Side-chain swaps in a minibinder against a bacterial L,D-TPase catalytic domain-containing protein

The target was a bacterial L,D-TPase catalytic domain-containing protein: MDIHVAKARDGQHYLTWNGASVRCAVGRTGIRLDKREGDGGTPVGAFTLRRVLYRADRLAPPMTGLPVSAISRDDGWCDDPAHPDYNRPVKLPFAASREELWLDRLVYDIIVILGHNDDPPVPGMGSAVFFHLSDADYGPTAGCVAVQLADMLTLLSAAKPGDRMVIAPSPEALAVCDPAGGNGPECLL

The starting minibinder was: NIEKEIEIALDTAYENYELFLDFIEKGDEKKAKKAFKKFKKYAKKMKKLRKKEAKQEAKKKKKKN

The predicted pose of the binder on its target:
Amino acid sequence: MDIHVAKARDGQHYLTWNGASVRCAVGRTGIRLDKREGDGGTPVGAFTLRRVLYRADRLAPPMTGLPVSAISRDDGWCDDPAHPDYNRPVKLPFAASREELWLDRLVYDIIVILGHNDDPPVPGMGSAVFFHLSDADYGPTAGCVAVQLADMLTLLSAAKPGDRMVIAPSPEALAVCDPAGGNGPECLL
Amino acid sequence: NIEKEIEIALDTAYENYELFLDFIEKGDEKKAKKAFKKFKKYAKKMKKLRKKEAKQEAKKKKKKN
């Protein structure tokens, strides 16, 4: 299945799948065609749902068809465009710029790894664009897509390998690209 | 200058995206599809130029070593 993300006419962002629609948060600079590292934006494109990471000390494993693994305290993600491990998982301590995936905040209690700029990573075209949990009032992210926990669990229960997140500037672009919900290659930017 | 080429491609893509939205609002499906096709063409060109830029920067760093 394809999971659709776009900015609606009401100014909010929505994530739609199988006829369901829920509010989501995106990057503070919106949905961007020319995604660059550090620009605060969420990239336009279609991205495979790769795998699910979760806080096993806080949650039972999510029910899903995707591969699932627990987050460790030493899990990081390199976001240094000059480093050979750019946009790849790394272990802490790590000498270059990186995110830490084990947070006190709850937003990384579930992280879905997306197939953005990862085969292979192109320096500067963005990193660490995940699908994770939002805060209660859908505060903007630094580029990730985020939903509330209940919505994440519902979506993951239907997710299977090969499913994609399709992020477009507006619902009109989604309707042209995939009016019957099947032929994604023409809509891949 | 590849930076300039990227800017032109991105600007052209956005211009055609705005035309697409305008034609959708007017109900002109044929012109909307044409504009969206141009939007995709120039978005792809911009991404190819970004990949070329990244390769050129990697070569410059190797030569400075």
């Amino acid at each position: 299945m394809d999971i659709h993300v776009a900015k609606a006419r009401d100014g909010q962002h929505y994530l739609t799948w199988n006829g369901a629609s829920v509010r989501c948060a995106v990057g503070r600079t919106g949905i961007r065609l020319d995604k660059r590292e550090g620009d605060g934006g969420t990239p336009v494109g279609a991205f495979t749902l790769r795998r699910v990471l979760y806080r096993a000390d806080r949650l039972a494993p999510p029910m899903t068809g995707l591969p699932v693994s627990a987050i460790s305290r030493d899990d990081g993600w390199c976001d240094d465009p000059a480093h050979p491990d750019y946009n790849r998982p790394v272990k802490l301590p790590f000498a270059a710029s990186r995110e830490e995936l084990w947070l006190d905040r709850l937003v990384y209690d579930i992280i879905v790894i997306l197939g953005h700029n990862d085969d292979p990573p192109v320096p500067g075209m963005g990193s660490a664009v995940f699908f994770h949990l939002s805060d209660a009032d859908y505060g903007p992210t630094a580029g990730c897509v985020a939903v509330q926990l209940a919505d994440m669990l519902t979506l993951l229960s239907a997710a299977k390998p090969g499913d994609r997140m399709v992020i477009a500037p507006s619902p009109e672009a989604l309707a042209v690209c995939d009016p019957a919900g099947g032929n994604g290659p023409e809509c891949l930017l | 200058n590849i930076e300039k080429e990227i800017e032109i491609a991105l600007d052209t893509a956005y211009e055609n995206y705005e035309l697409f939205l305008d034609f959708i609002e007017k109900g002109d499906e044929k012109k909307a599809k044409k504009a969206f096709k141009k939007f995709k063409k120039y978005a792809k060109k911009m991404k190819k130029l970004r990949k070329k830029e990244a390769k050129q920067e990697a070569k410059k760093k190797k030569k400075k070593n």

All structures and binding outcomes here were predicted by computer, and none was measured.

The L21→A + I24→L + K40→Y mutant was predicted to bind far worse than the starting design, which served as the reference. On the binder's first helix, A21 lost the contact leucine had made with target E172, although L24 now leaned on that residue. On the second helix, Y40 lay against target E186 and L189 but lacked the lysine's hydrogen bond to the E186 backbone. Either loss could have outweighed the new packing.

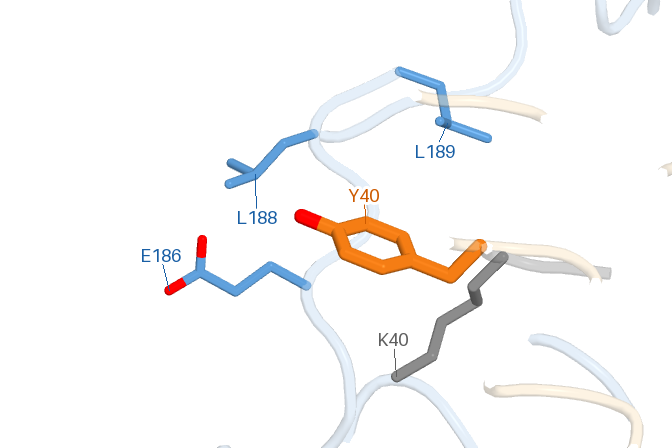
K40→Y with target E186, L188 and L189, showing the old side chain in gray, the new one in orange and the target's residues in blue. These views use one predicted model apiece and draw its polar contacts as dashes; the text goes by what most predictions agree on, which may be fewer bonds.

The computed effect of I24→G + F36→Q + K40→R on binding was severely detrimental. The mutant could not be placed reliably on the target, so only the old contacts offered clues. Binder F36 had covered A173, V176 and C177 on a target helix, a nonpolar patch that glutamine would probably suit poorly. Glycine may also have loosened the first helix.

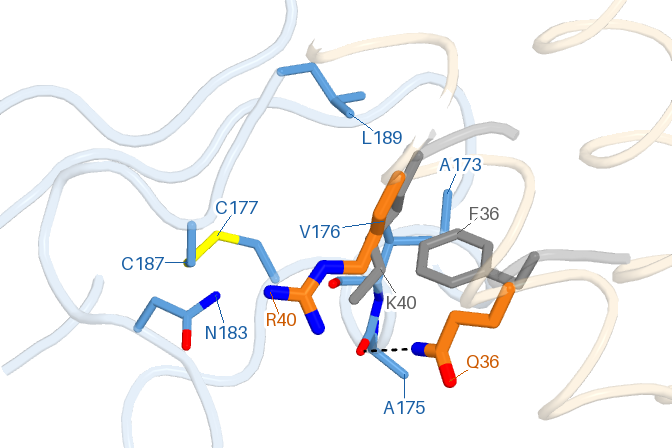
K40→R and F36→Q, with target residues including A173, V176, C177 and L189.

For Y17→L + F39→M + R50→K, the predicted binding verdict was unfavorable. Binder L17 still touched target P169 but could not make the tyrosine's hydrogen bond to S170. M39 stayed on target L33, while K50 traded a salt bridge with target D34 for hydrogen bonds to the backbone of D34 and K35. Binder L10, A43 and M46 all came off target L33, and new contacts from binder Y14 and I24 apparently did not compensate.

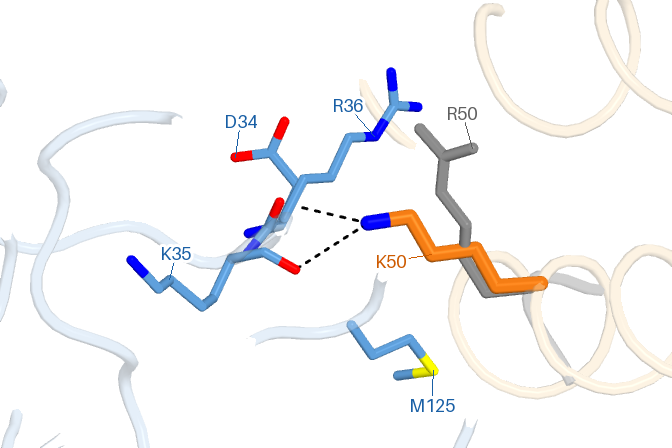
R50→K with target D34, K35, R36 and M125.

What K40→L + K47→L + R50→D did to modelled binding was weaken it greatly, leaving no dependable bound structure. In the reference, the two lysines had rested on E186 and L189 at the target's C-terminal end. Aspartate at binder position 50 put a negative charge where arginine had paired with target D34, so repulsion was one plausible contributor.

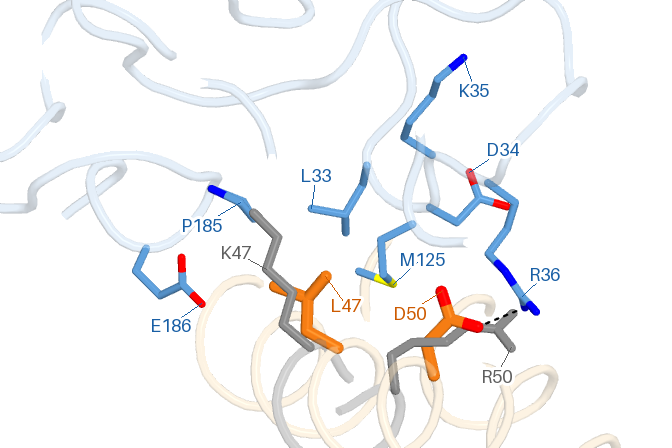
R50→D and K47→L, with target residues including L33, D34, R36 and E186.

Placed in the reference, A13→M + E53→R + K61→D seemed highly unfavorable to predicted binding. The original residues had only grazed target L33, R36 and A82, respectively, and the mutant's placement was uncertain. Such marginal contacts did not explain so large a drop.

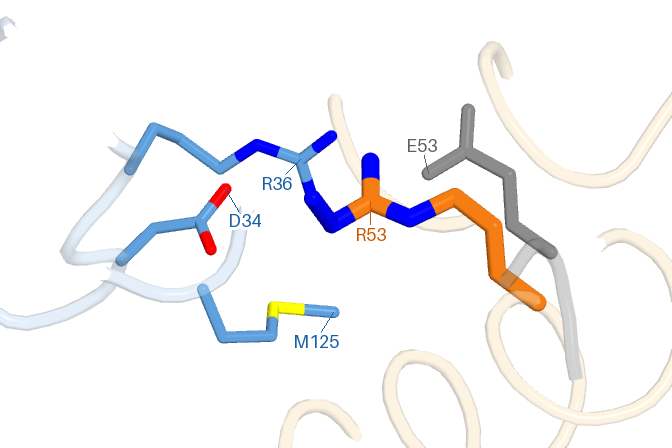
E53→R with target D34, R36 and M125.

The L10→K + F20→P + K47→Q mutant fell far short of the reference in computed binding, with no trustworthy docking. Binder L10 had sat against target L33 and D34, F20 against target E172, A173 and V176, and K47 against target L189. Proline removed a broad aromatic surface and probably disturbed the first helix, since it cannot donate a backbone hydrogen bond. A new charge beside target L33 may have added to the damage.

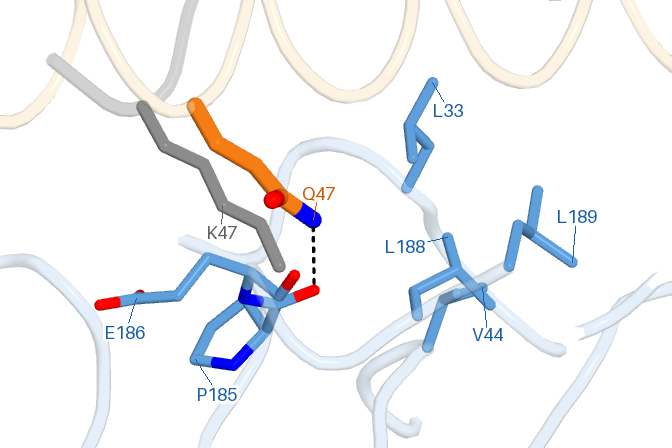
K47→Q, with target residues including L33, E186, L188 and L189.

The effect of Y17→G + R50→D + K51→Y on predicted binding was strongly detrimental. Glycine removed the side chain that had met target P169 and S170, and aspartate again reversed the charge facing target D34. Binder K51 had touched target V122, but the complex was too uncertain to show what tyrosine did there.

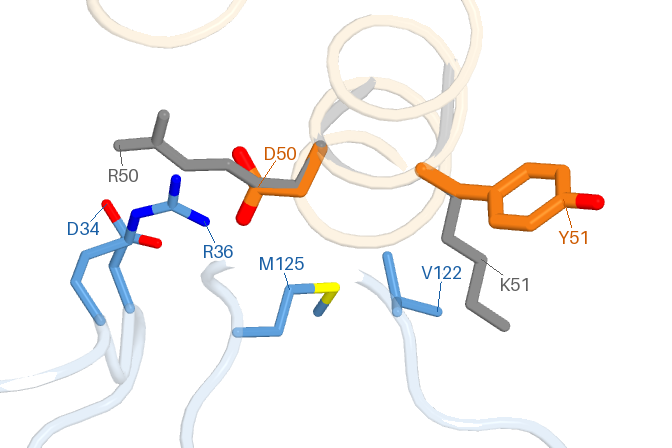
R50→D and K51→Y with target D34, R36, V122 and M125, the mutant overlaid on the earlier design's pose.

Looking at R50→K alone, the computed verdict was very unfavorable, and no clear binding mode emerged. Arginine had paired with target D34 and lain along target R36 and M125, despite the like charge on R36. Lysine kept the positive charge, which suggested that arginine's reach or its flat, hydrogen-bonding guanidinium group mattered. The contacts did not reveal why the same swap had cost less alongside Y17→L + F39→M.

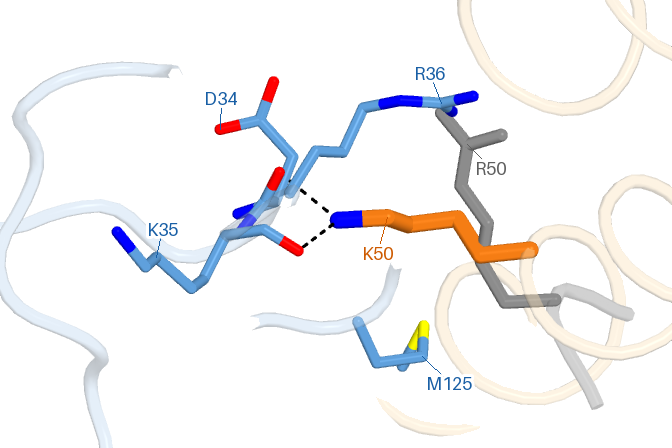
R50→K with target D34, K35, R36 and M125.

What A13→G + L21→N + E53→D did was sharply weaken expected binding. With the mutant's position unresolved, any cause was tentative. Asparagine replaced the leucine that had rested on target E172, and all three incoming residues form helices less readily than those they replaced, so the binder's fold may have suffered too.

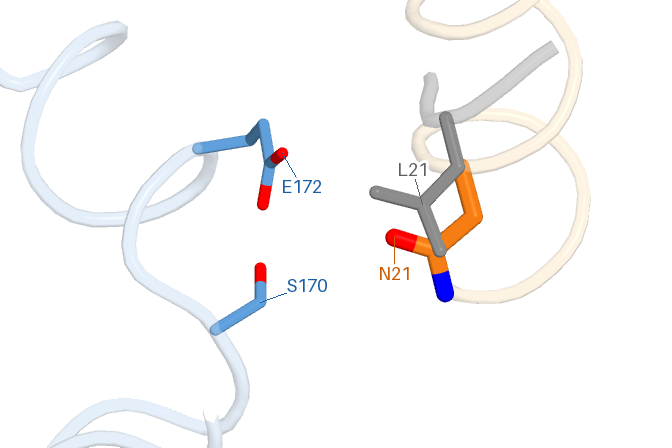
L21→N with target S170 and E172.

In the reference, F20→H + F36→I + A54→G appeared very damaging to modelled binding and gave no credible complex. The two binder phenylalanines had jointly covered target A173 and V176, and a more polar histidine and a smaller, branched isoleucine probably covered them less well. Binder A54 had only brushed target V122 and P123, though glycine there could have destabilized the second helix.

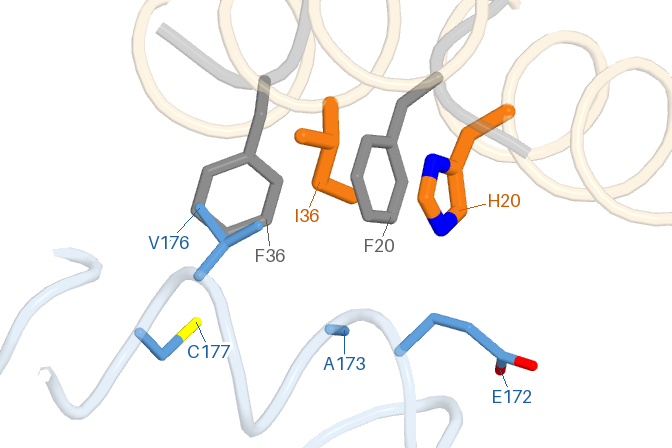
F36→I and F20→H with target E172, A173, V176 and C177.

The K51→I mutant outperformed the reference in predicted binding. Both lysine and isoleucine at this second-helix position contacted V122 in a target loop. The partner was unchanged, so the likely gain was a better chemical match, with a nonpolar side chain meeting valine in place of a flexible, charged one. This mutant became the reference.

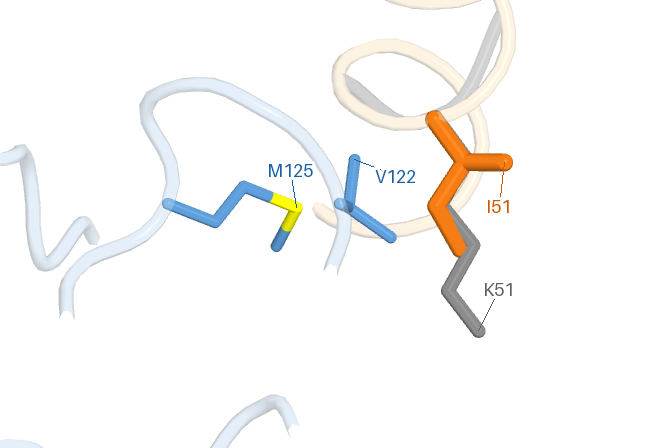
K51→I with target V122 and M125.

The computed effect of L21→F + R50→A + K61→R on the new reference was a large loss of binding, with no reliable bound arrangement. Alanine was too short to reproduce the arginine's contacts with target D34, R36 and M125. That fitted the earlier results at position 50, although the bulkier F21 near target E172 or the peripheral R61 could also have contributed.

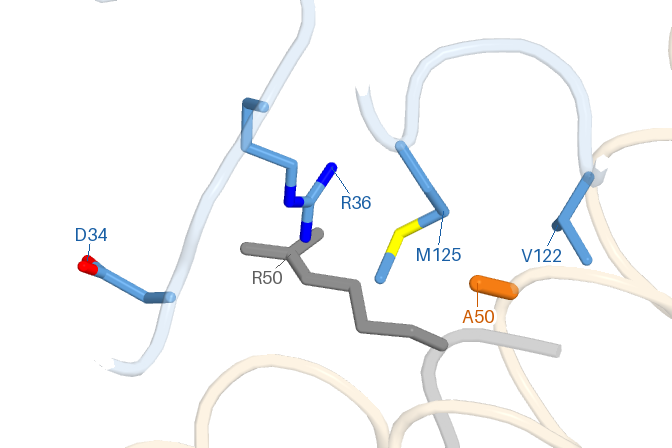
R50→A with target D34, R36, V122 and M125.

For A13→V + Y17→L + K44→I, the modelled binding verdict was unfavorable. Binder L17 again kept target P169 and lost the hydrogen bond to S170. V13 only skimmed target L33, as alanine had, and I44 gave up a faint contact with target L189. Binder L10 and A43 also left target L33, and binder L21 left target E172, suggesting a generally looser fit.

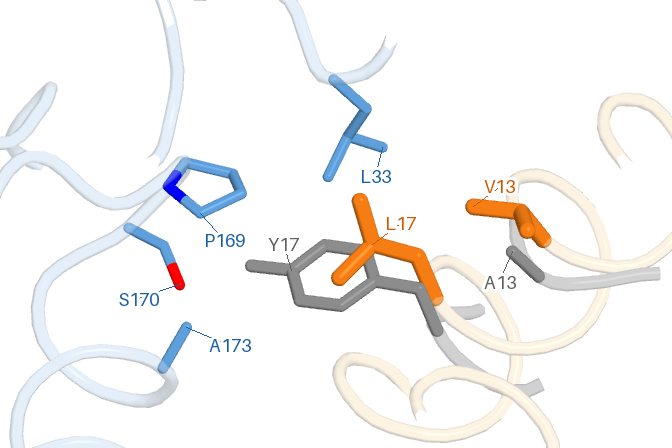
Y17→L and A13→V with target L33, P169, S170 and A173.

What L10→F + A13→R + K44→R did to predicted binding was weaken it. Binder R13 gained packing against target L33 and a salt bridge to D34, but F10 held only D34, and R44 found no lasting partner. The whole binder shifted. Its Y17 moved from target P169 and S170 to L33, and its F20 lost target E172, while its L21 and I24 picked up P169 and E172, respectively. The new salt bridge may have come at the expense of a better overall placement.

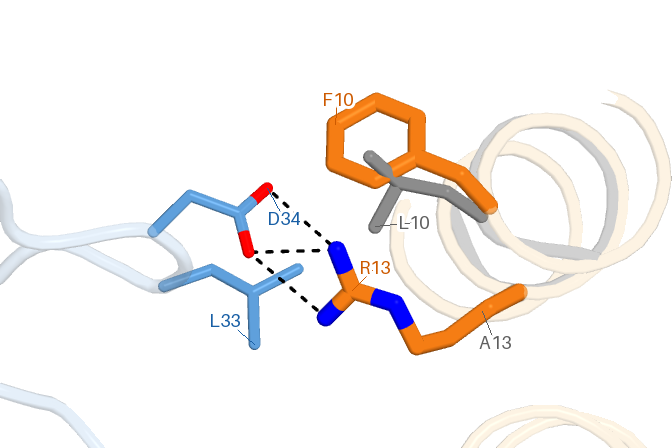
L10→F and A13→R with target L33 and D34, the old binder overlaid on the new pose.

Added to the reference, A13→S + Y14→F + A54→W seemed strongly unfavorable to computed binding. Binder Y14, which had lain against target L33, lost its hydroxyl, and tryptophan added considerable bulk near target V122 and P123. Crowding was possible, but the structure was too doubtful to single out a cause.

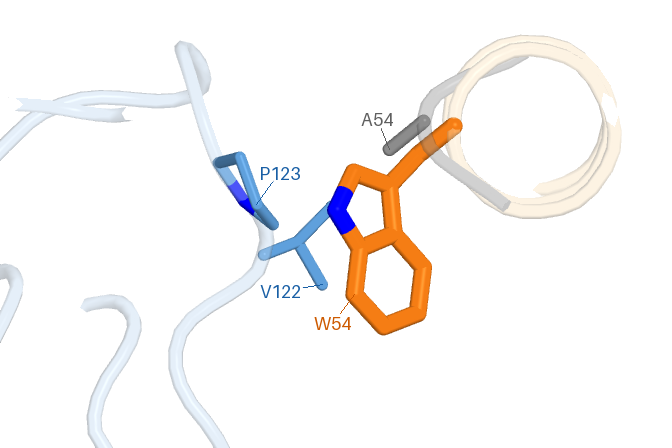
A54→W with target V122 and P123.

The Y17→H + M46→Q + K63→L mutant was predicted to bind better than the reference. Unlike leucine, histidine at position 17 preserved both the contact with target P169 and the hydrogen bond to S170. Binder M46 had touched target L33 and D34, whereas Q46 kept to D34 and hydrogen-bonded to it, as suits an amide beside an acid. Position 63 had no stable contact before or after. Binder F39 gained target P169, and binder A43 lost target L33. No swap could be credited alone, and all three joined I51 in the reference.

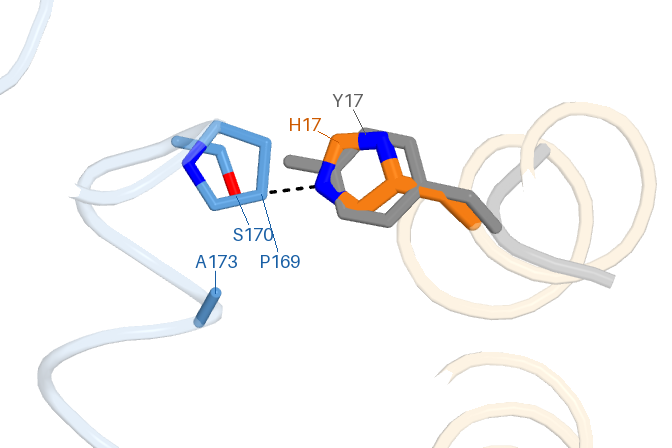
Y17→H with target P169, S170 and A173.

The effect of I6→A + K44→R + E53→H on predicted binding was favorable. Binder K44 had only skirted target E186 and L189, but R44 hydrogen-bonded to the backbone of target L188. A6 and H53 shed glancing contacts with target D34 and R36, respectively. Binder A43 returned to target L33, Q46 moved from target D34 to the L33 backbone, and R50 packed against target D34 without its former salt bridge. The R44 bond may have helped, but the same swap had appeared in a losing mutant without forming it, so context probably mattered. All three swaps were kept.

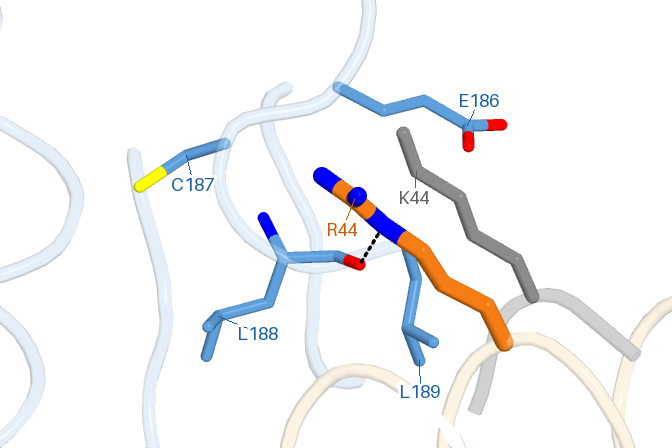
K44→R with target E186, C187, L188 and L189.

That mutant was the best overall and was predicted to bind far better than the start, with a confidently modelled interface. It carried I6→A + Y17→H + K44→R + M46→Q + K51→I + E53→H + K63→L.

Its sequence was: NIEKEAEIALDTAYENHELFLDFIEKGDEKKAKKAFKKFKKYARKQKKLRIKHAKQEAKKKKLKN

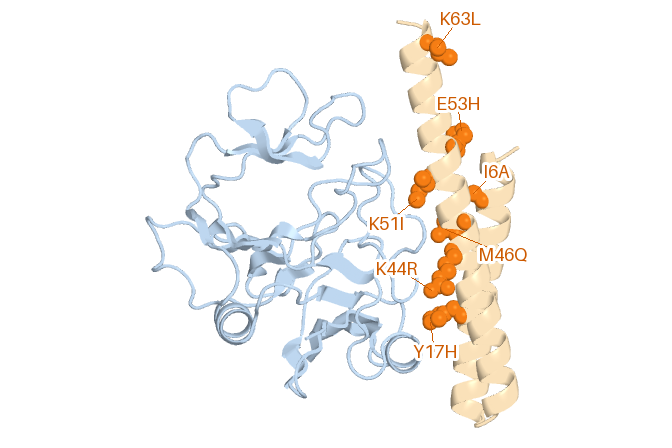
The whole final complex, with the target in pale blue, the binder in pale orange and the side chains that differ from the start as orange spheres.

Overall, the predictions favored nonpolar cover for two parts of the target. Binder F20 and F36 lay over the target helix at A173 and V176, with binder L21 alongside on E172, while binder L10, Y14, F39 and A43 surrounded target L33. Around these patches they favored arginine at binder position 50, by target D34 and M125, and a ring at position 17 able to touch target P169 while hydrogen-bonding to S170. Binder Q46 and R44 added hydrogen bonds to the target backbone, though neither was tested alone. Isoleucine at 51 was the only isolated gain, even though its contact with target V122 was not among those in the final interface.

The clearest thing to avoid was replacing R50, even with lysine. On the weaker evidence of combined swaps, the predictions also disfavored giving up either F20 or F36, replacing A13, L21, K40 or K47, losing the hydrogen bond at position 17, and putting glycine or proline into the binder's helices.